# Substitutions in a minibinder against a cupin domain-containing protein

The target is a cupin domain-containing protein from Betaproteobacteria.

Target sequence: MDQDDSAKPAQITQLVLYTDADGRARFRENPERLEAGSPMVKLGALHSSAGFQFRESPCGYQSAFHCTEHPQWIVVLQGCLEIILQDGTARQFTRGDYFFCADVLPAQASFDPSIHGHRSRQIGDEVLQTLFVRA

Starting binder sequence: SYRFSREQLESVLYELENMISQVIYQLEQAARAGDDSAAARAERAELERRLARLLAQYKYYESLR

Predicted starting complex, target first:
Amino acid sequence: MDQDDSAKPAQITQLVLYTDADGRARFRENPERLEAGSPMVKLGALHSSAGFQFRESPCGYQSAFHCTEHPQWIVVLQGCLEIILQDGTARQFTRGDYFFCADVLPAQASFDPSIHGHRSRQIGDEVLQTLFVRA
Amino acid sequence: SYRFSREQLESVLYELENMISQVIYQLEQAARAGDDSAAARAERAELERRLARLLAQYKYYESLR
């Protein structure tokens, strides 16, 4: 029996894109704890979903600033997705990478793309293929 | 103001129009079902929140068309 298993966290560190108190989209880390199951198959909580959709964007695709209409997981299957924040910083996601997008317009706010939202674009030589899982 | 191309404007408007149409369709189906359960009311409320978020963004970009 491996006595050091309790010293190593059984968790998956997730990236979350969220709407901060100032209305700006930012990334944070979220631990998904794997506290169920067995030593051979450690499991997190079973989460429901509201459906999923595959998407492809051509080389050169880029969006305007926008918020998602509903929180969703985005999983990159092929190519490279770049997420660009209002301060100009960016993160890149390639095959096997994912994040949870919870960047929604605050209730009753007027949309202002100088404050709200994020941009997304395809970079690199491969078309972008993604899986969106609506939470 | 924030800069973007005509192509980006048309793309975001096309995407918003499609999503708005889909949410409106789902709300119409919920109304026709007539289900007054707590679960059905919660689902309708979530659809209405989605629609409000989409319409706010659409209002901004449509004004620039």
């Amino acid at each position: 029996m491996d006595q050091d298993d309790s010293a190593k966290p059984a968790q998956i560190t997730q990236l979350v894109l969220y709407t901060d108190a100032d209305g700006r989209a930012r990334f944070r880390e979220n631990p998904e704890r794997l506290e169920a199951g067995s030593p051979m198959v450690k499991l997190g909580a079973l989460h429901s979903s509201a459906g999923f959709q595959f998407r492809e964007s051509p080389c050169g695709y880029q969006s305007a600033f926008h918020c998602t209409e509903h929180p969703q997981w985005i999983v990159v299957l092929q190519g490279c997705l770049e997420i660009i924040l209002q301060d100009g910083t960016a993160r890149q996601f390639t095959r096997g990478d994912y994040f949870f997008c919870a960047d929604v317009l605050p209730a009753q706010a007027s949309f202002d793309p100088s404050i709200h939202g994020h941009r997304s674009r395809q970079i690199g030589d491969e078309v972008l293929q993604t899986l969106f899982v609506r939470a | 103001s924030y800069r973007f191309s005509r192509e980006q404007l048309e793309s975001v408007l096309y995407e918003l129009e499609n999503m708005i149409s889909q949410v409106i369709y789902q709300l119409e189906q919920a109304a026709r079902a007539g289900d007054d359960s707590a679960a059905a009311r919660a689902e309708r409320a979530e659809l209405e929140r989605r629609l409000a978020r989409l319409l706010a963004q659409y209002k901004y970009y449509e004004s620039l068309r």

All structures and binding effects described here are computed predictions, not measurements.

## Trial 1: p.Arg50Tyr

Problem: Binder Arg50, in helix 2, rests against target Glu69 and His70 and hydrogen-bonds to the latter, but lies near the like-charged target Arg134. What does tyrosine do here?

Solution: Predicted binding is far weaker, so the starting design remains the running best. The model cannot place the variant reliably. A rigid ring may fit this polar site less well than a flexible chain.

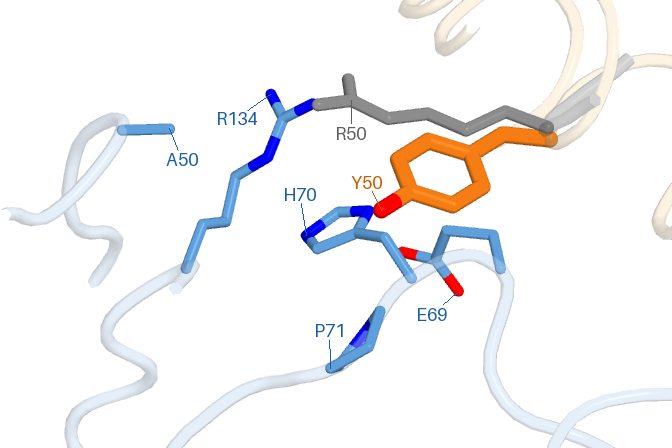
p.Arg50Tyr near target Glu69, His70 and Arg134, with the old side chain gray, the new one orange and target residues blue. Here and below, any dashes link polar atoms that lie close in one sampled model; some don't hold up in repeat predictions, and the text doesn't count them.

## Trial 2: p.Glu15Arg/p.Glu46Lys

Problem: Binder Glu15, in helix 1, hydrogen-bonds to target Tyr61. Binder Glu46, in helix 2, packs against and hydrogen-bonds to target His70. What follows from reversing both charges?

Solution: The variant underperforms badly in silico and is dropped. No dependable complex emerges. Both new side chains donate hydrogen bonds where glutamate accepts them, so either substitution could be responsible.

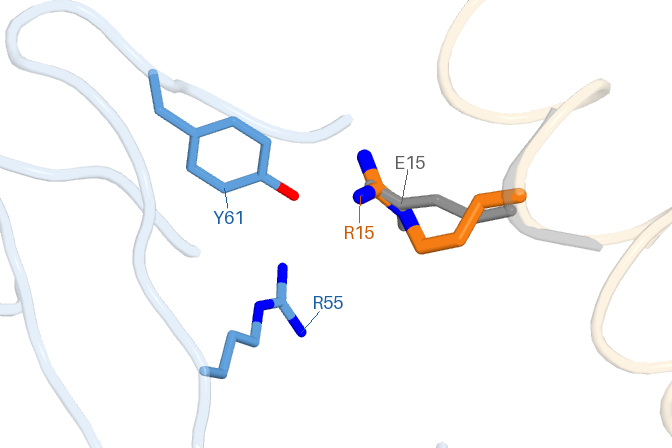
p.Glu15Arg, laid onto the earlier design's pose, near target Arg55 and Tyr61.

## Trial 3: p.Glu15Ile/p.Arg50Glu

Problem: Binder Glu15, the partner of target Tyr61, becomes hydrophobic, while binder Arg50, beside target Glu69, His70 and Arg134, becomes acidic. How does the pair fare?

Solution: It is predicted to bind much worse and is discarded. Its placement is uncertain. Isoleucine cannot hydrogen-bond through its side chain, and binder Glu50 may merely trade repulsion from target Arg134 for repulsion from target Glu69.

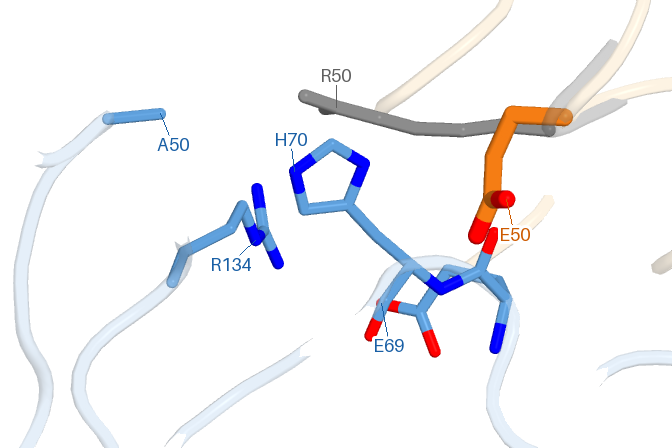
p.Arg50Glu, laid onto the earlier design's pose, near target Glu69, His70 and Arg134.

## Trial 4: p.Arg50Gln/p.Ala52Tyr

Problem: Binder Arg50 touches target Glu69 and His70, close to target Arg134, while binder Ala52, also in helix 2, has no lasting contact. What do glutamine and tyrosine bring?

Solution: Predicted binding is stronger, making this the running best. Binder Gln50 keeps arginine's contacts and also hydrogen-bonds to target Arg134. Binder Tyr52 packs on target Gln108 and hydrogen-bonds to the backbone of target Gln108 and Ala109, though binder Gln8 loosens from target Gln62. Relieved repulsion and the added loop contact may both help.

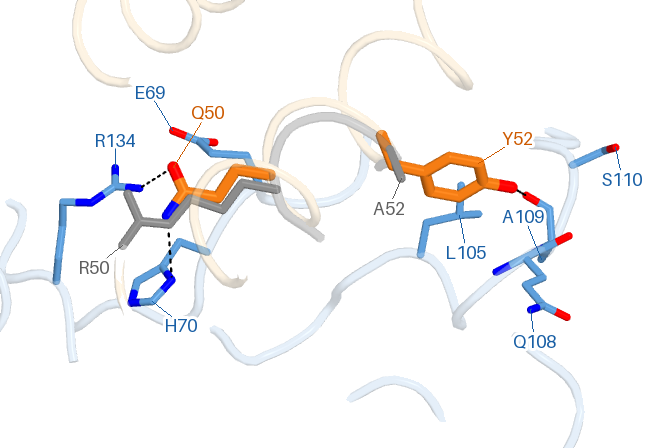
p.Arg50Gln/p.Ala52Tyr with target Glu69, His70, Gln108, Ala109 and Arg134.

## Trial 5: p.Tyr2Phe/p.Leu54Ile/p.Gln57Glu

Problem: Binder Tyr2, in the N-terminal loop, lies on target Ala64 and Phe65, hydrogen-bonding to the latter's backbone. In helix 2, binder Leu54 touches target Glu69, and binder Gln57 packs on target Cys67 and Phe111, hydrogen-bonding to the Cys67 backbone. What do three similarly sized replacements do?

Solution: They are expected to reduce affinity and are not kept. Binder Phe2 touches target Ala64 and Arg119, without the hydrogen bond. Binder Ile54 still meets target Glu69, and binder Glu57 keeps its backbone bond while packing on target His66 and Phe111. A charge beside that phenyl ring may be costly, but no substitution is isolated.

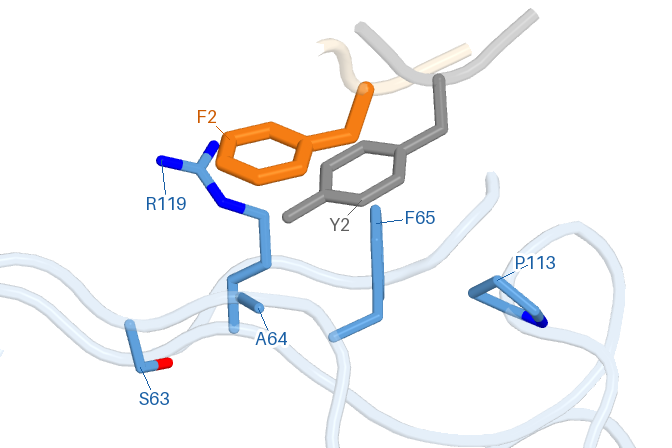
p.Tyr2Phe near target Ala64, Phe65 and Arg119.

## Trial 6: p.Gln8Glu/p.Tyr60Arg

Problem: Binder Gln8, in helix 1, only grazes target Gln62, and binder Tyr60, in helix 2, lies against target Phe111 and Pro113. What happens when both become charged?

Solution: By the model, the variant is far less likely to bind, and the running best stands. No reliable arrangement is found. Arginine may replace tyrosine poorly on that nonpolar patch, though binder Glu8 could also contribute.

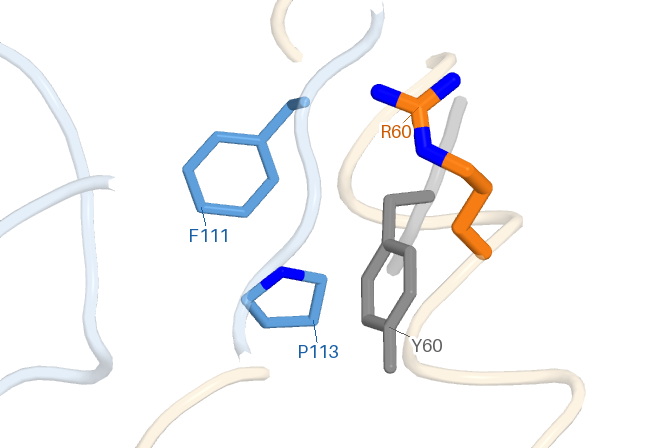
p.Tyr60Arg beside target Phe111 and Pro113.

## Trial 7: p.Ala56Ser

Problem: Binder Ala56, in helix 2, brushes target Leu105, Ala109 and Phe111. What is the effect of adding a hydroxyl?

Solution: The variant is predicted to bind worse, so alanine stays. Binder Ser56 gains a hydrogen bond to the backbone of target Phe111, so the contacts alone do not explain the result. Serine's lower helix propensity, or the cost of stripping water from its hydroxyl, may outweigh that bond.

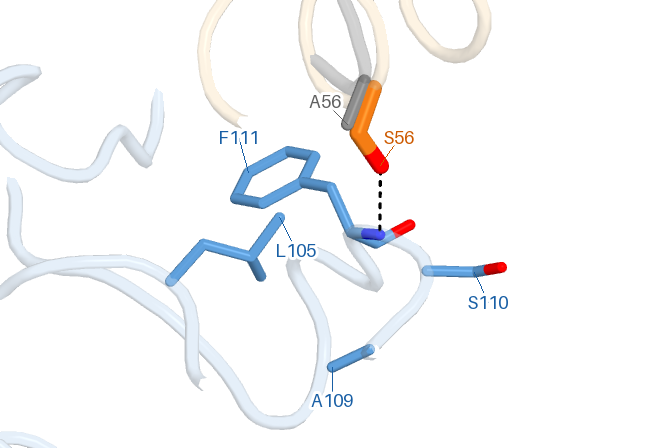
p.Ala56Ser among target Leu105, Ala109 and Phe111.

## Trial 8: p.Tyr52His/p.Gln57Glu

Problem: Binder Tyr52 hydrogen-bonds to the backbone of target Gln108 and Ala109. Binder Gln57 bonds to the backbone of target Cys67 and touches target Phe111. How do histidine and glutamate compare?

Solution: Predicted binding is much weaker, and neither is adopted. The complex is too uncertain for contacts to be read. Histidine may be too short to reach the target backbone, and glutamate again brings charge to a largely nonpolar spot.

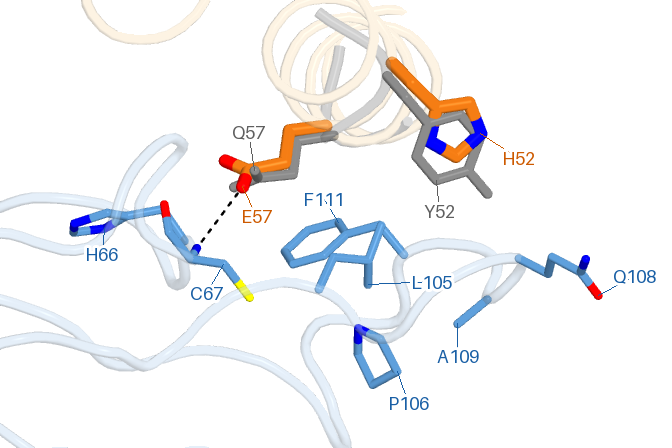
p.Tyr52His/p.Gln57Glu with target Cys67, Gln108, Ala109 and Phe111.

## Trial 9: p.Glu15Thr/p.Glu46Asp

Problem: Binder Glu15 now only skims target Tyr61, while binder Glu46 still hydrogen-bonds to target His70. What does shortening both side chains do?

Solution: The pair underperforms by a wide margin in silico and is set aside. The model settles on no trustworthy placement. Aspartate keeps the charge but may fall short of target His70, and both replacements favor helices less than glutamate does.

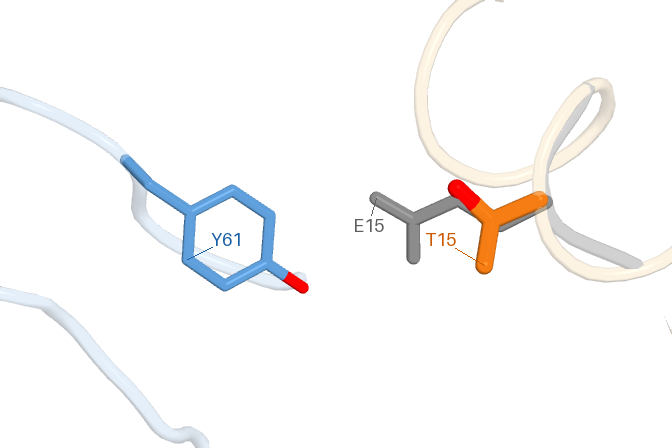
p.Glu15Thr, laid onto the earlier design's pose, beside target Tyr61.

## Trial 10: p.Glu15Gln/p.Gln50Arg/p.Leu54Ile

Problem: Binder Glu15 brushes target Tyr61, binder Gln50 hydrogen-bonds to target His70 and Arg134, and binder Leu54 rests on target Glu69. What happens with an amide at 15, arginine back at 50 and isoleucine at 54?

Solution: The variant is less likely to bind, by the model, and is not retained. Binder Gln15 has no persistent contact, while binder Ile54 and Met19 touch target Glu69. Binder Arg50 still packs, but lacks glutamine's hydrogen bonds and sits near target Arg134 again. That repulsion is a plausible contributor.

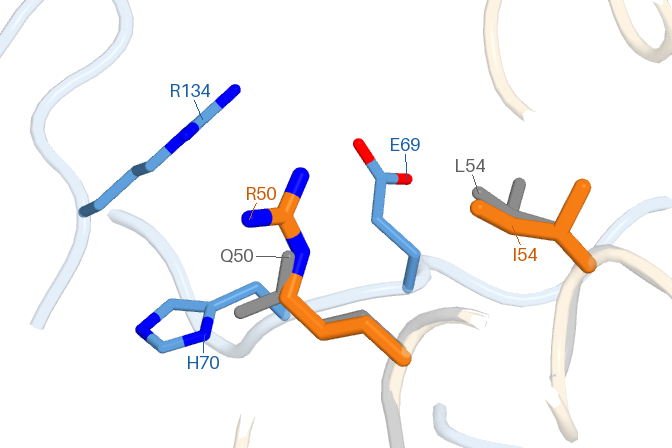
p.Gln50Arg/p.Leu54Ile with target Glu69, His70 and Arg134.

## Trial 11: p.Tyr2Phe/p.Phe4Val/p.Val12Met

Problem: Binder Tyr2 lies on target Ala64 and Phe65, with a bond to the latter's backbone. Binder Phe4, in the same loop, has no regular contact, and binder Val12, in helix 1, touches target Ala64. How do three nonpolar replacements fare?

Solution: They outperform the running best in silico and are all carried forward. Binder Phe2 packs on target Phe65 without the hydrogen bond, binder Val4 meets target Ala64, and binder Met12 spans target Ala64 and His66. Binder Gln8 regains target Gln62. Fuller packing along this loop probably helps, though the credit cannot be divided.

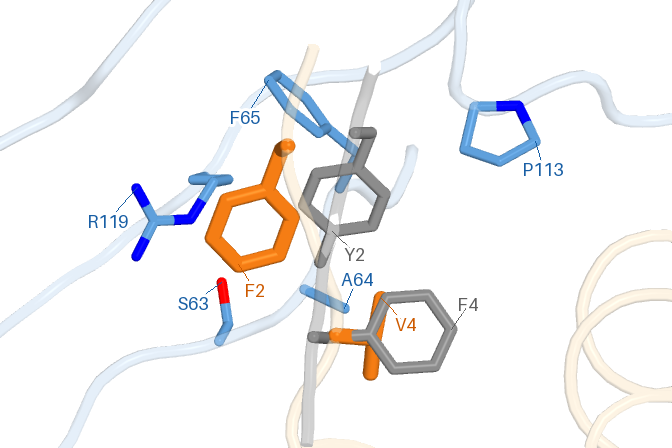
p.Tyr2Phe/p.Phe4Val near target Ala64, Phe65 and Arg119.

## Trial 12: p.Met19Gln/p.Ala56Arg

Problem: Binder Met19, in helix 1, grazes target Glu69, and binder Ala56 lightly touches target Leu105, Ala109 and Phe111. What do glutamine and arginine change?

Solution: Predicted binding is weaker, leaving the running best unchanged. Binder Gln19 remains marginal. Binder Arg56 packs on target Leu105 and hydrogen-bonds to the backbone of target Pro106 and Ala109, and binder Glu15 meets target Tyr61. However, binder Tyr52 loses target Gln108 and binder Val4 loses target Ala64. Arginine may compete with tyrosine for the same loop.

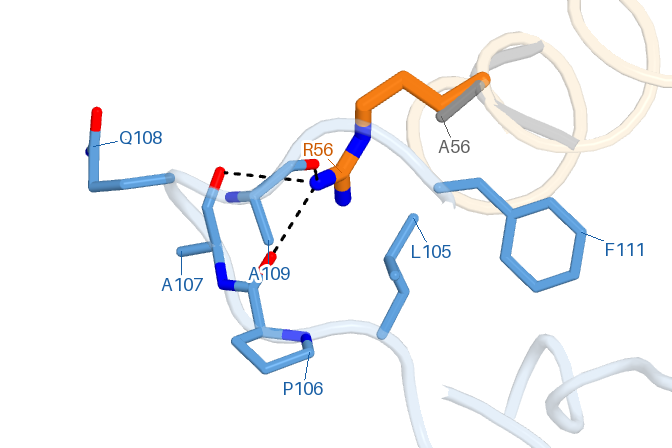
p.Ala56Arg with target Leu105, Pro106, Gln108 and Ala109.

## Trial 13: p.Ile24Arg/p.Ala56Ser/p.Gln57Met

Problem: Binder Ile24, in helix 1, makes no sustained contact. Binder Ala56 skims target Leu105, Ala109 and Phe111, and binder Gln57 packs on target Cys67 and Phe111, bonding to the Cys67 backbone. What results from replacing all three?

Solution: Predicted binding is about the same, and the running best is kept. Binder Arg24 stays off the interface, and binder Ser56 bonds to the backbone of target Phe111. Binder Met57 trades its hydrogen bond for added packing on target His66, while binder Tyr52 gains target Leu105. This packing may offset the cost serine showed alone.

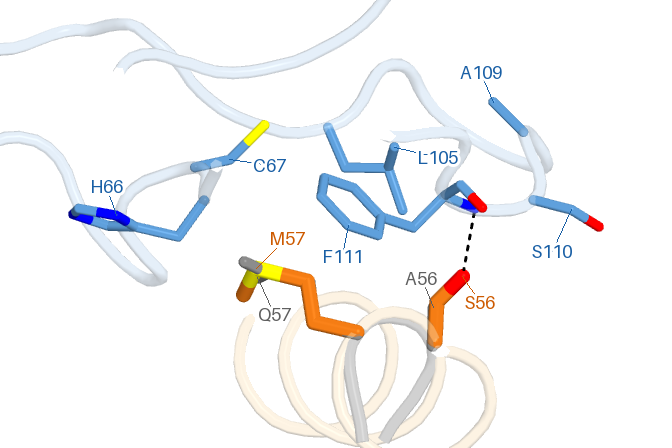
p.Ala56Ser/p.Gln57Met with target His66, Cys67, Leu105 and Phe111.

## Trial 14: p.Gln8Ile

Problem: Binder Gln8 rests on target Gln62. What does a branched, nonpolar side chain do there?

Solution: It is expected to enhance affinity, and the variant becomes the running best. Binder Ile8 covers target Gln62, Ser63 and Ala64. Binder Met12 gains target Ser63, although binder Val4 leaves target Ala64. Isoleucine probably fits this loop more snugly, with no amide to bury.

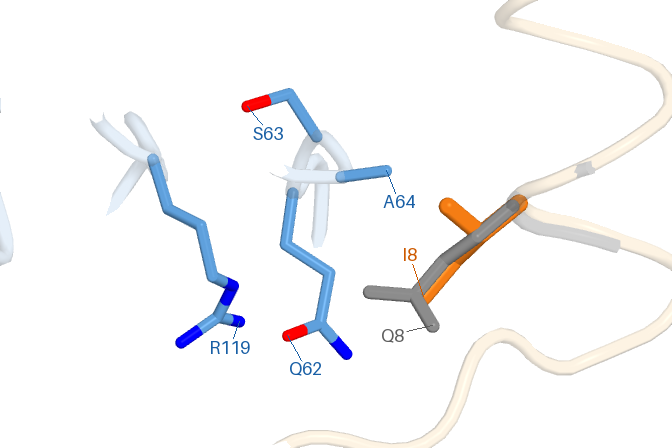
p.Gln8Ile against target Gln62, Ser63 and Ala64.

## Trial 15: p.Glu15Pro/p.Glu46Asn

Problem: Binder Glu15 is in faint contact with target Tyr61, and binder Glu46 hydrogen-bonds to target His70. How do proline and asparagine fare?

Solution: The pair is predicted to bind far worse and is rejected. No credible complex is modelled. Proline may break helix 1, and the shorter, neutral asparagine may miss target His70.

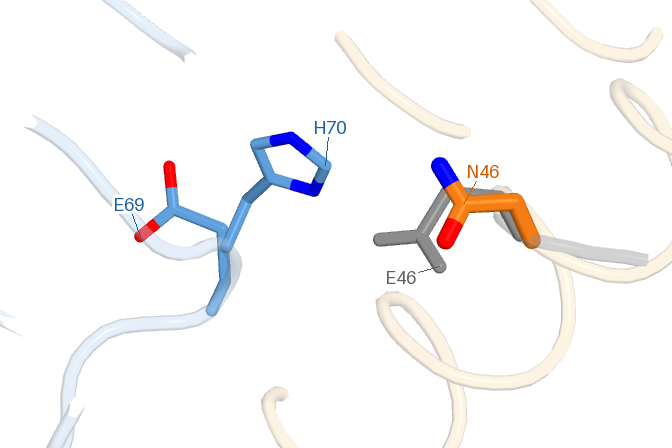
p.Glu46Asn, laid onto the earlier design's pose, near target Glu69 and His70.

## Trial 16: p.Ile8Leu/p.Leu54Phe/p.Ala56Ser

Problem: Binder Ile8 covers target Gln62 to Ala64, binder Leu54 touches target Glu69, and binder Ala56 brushes target Leu105, Ala109 and Phe111. What follows from leucine, phenylalanine and serine?

Solution: By the model, binding is much less likely, and the running best holds. Binder Leu8 and Phe54 keep the same partners, and binder Ser56 bonds to the backbone of target Phe111. Elsewhere, binder Met12 loses target His66 and binder Gln50 loses its bond to target His70. Altered shapes may disturb these neighbors, but the contacts hardly explain so large a drop.

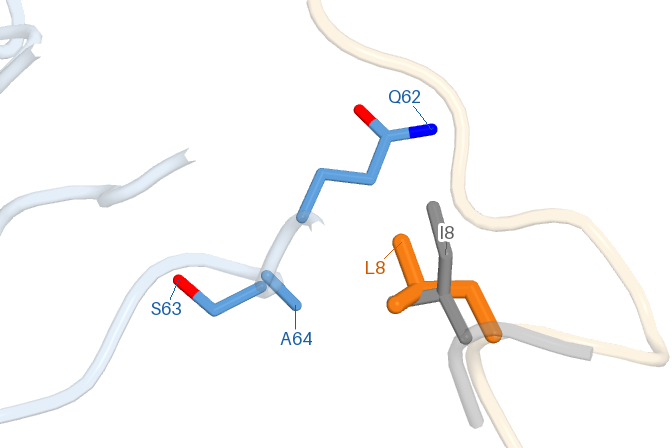
p.Ile8Leu against target Gln62, Ser63 and Ala64.

## Trial 17: p.Phe2Glu/p.Met12Val/p.Ala56Ile

Problem: Binder Phe2 now lies on target Ala64, Phe65 and Arg119, and binder Met12 on target Ser63, Ala64 and His66. Binder Ala56 grazes target Leu105, Ala109 and Phe111. What do glutamate, valine and isoleucine do?

Solution: The variant underperforms in silico and is not kept. Binder Glu2 disengages, binder Val12 loses target Ser63, and binder Ile56 packs on target Leu105 and Phe111. The binder shifts: its Glu15 forms a salt bridge with target Arg55 and bonds to target Tyr61, and its Met19 meets target Thr68. Meanwhile, binder Glu46 leaves target His70 and binder Gln50 loses its bond to target Arg134. The losses apparently outweigh the gains.

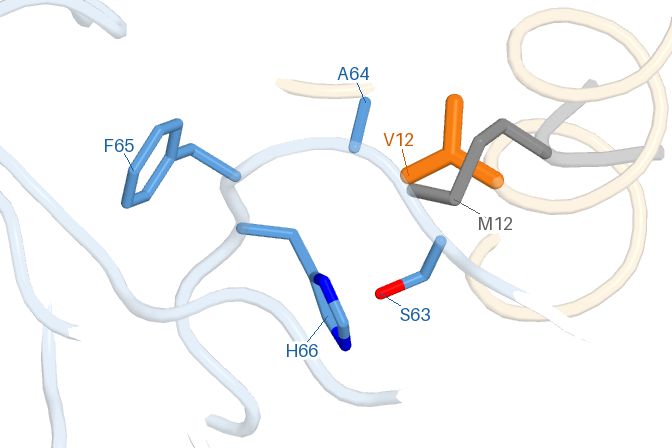
p.Met12Val near target Ser63, Ala64 and His66.

## The overall best design

The design from trial 14 is the overall best. It carries p.Tyr2Phe/p.Phe4Val/p.Gln8Ile/p.Val12Met/p.Arg50Gln/p.Ala52Tyr and is predicted to bind far better than the starting design, with a confidently modelled interface.

Final binder sequence: SFRVSREILESMLYELENMISQVIYQLEQAARAGDDSAAARAERAELERQLYRLLAQYKYYESLR

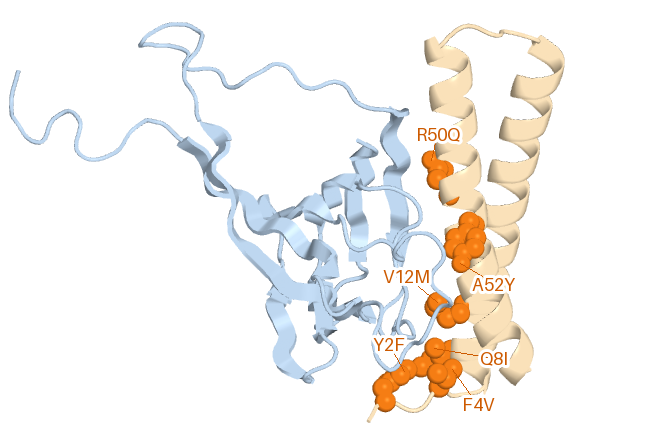
The whole final complex, with the target pale blue, the binder pale orange and side chains that differ from the start as orange spheres.

## What this target wants from a binder

The predictions favor nonpolar packing along target Gln62 to His66, supplied by binder Phe2, Ile8 and Met12. Of these, only isoleucine's benefit is shown in isolation.

Around target Glu69, His70 and Arg134, they favor long, flexible polar side chains: glutamate at binder position 46 and neutral glutamine at 50, with binder Leu54 packing alongside. Binder Arg53, never varied, bonds to the backbone of target Glu69 and touches target Val104 and Leu105.

Toward the other end of the site, they favor tyrosines. Binder Tyr52 reaches the backbone of target Gln108 and Ala109, and binder Tyr60 covers target Phe111 and Pro113. Binder Tyr61, also never varied, packs on target Ala64 and Phe111 and bonds to the backbone of target Phe65. Binder position 57 appears to suit an uncharged residue such as glutamine or possibly methionine, and 56 a small, helix-forming alanine.

The predictions disfavor tyrosine at binder position 50 and serine at 56. On weaker evidence from combined substitutions, they also argue against charge at 2, 50, 57 or 60, bulk at 56, and replacing binder Glu15 and Glu46 together. An added hydrogen bond does not by itself make predicted binding stronger.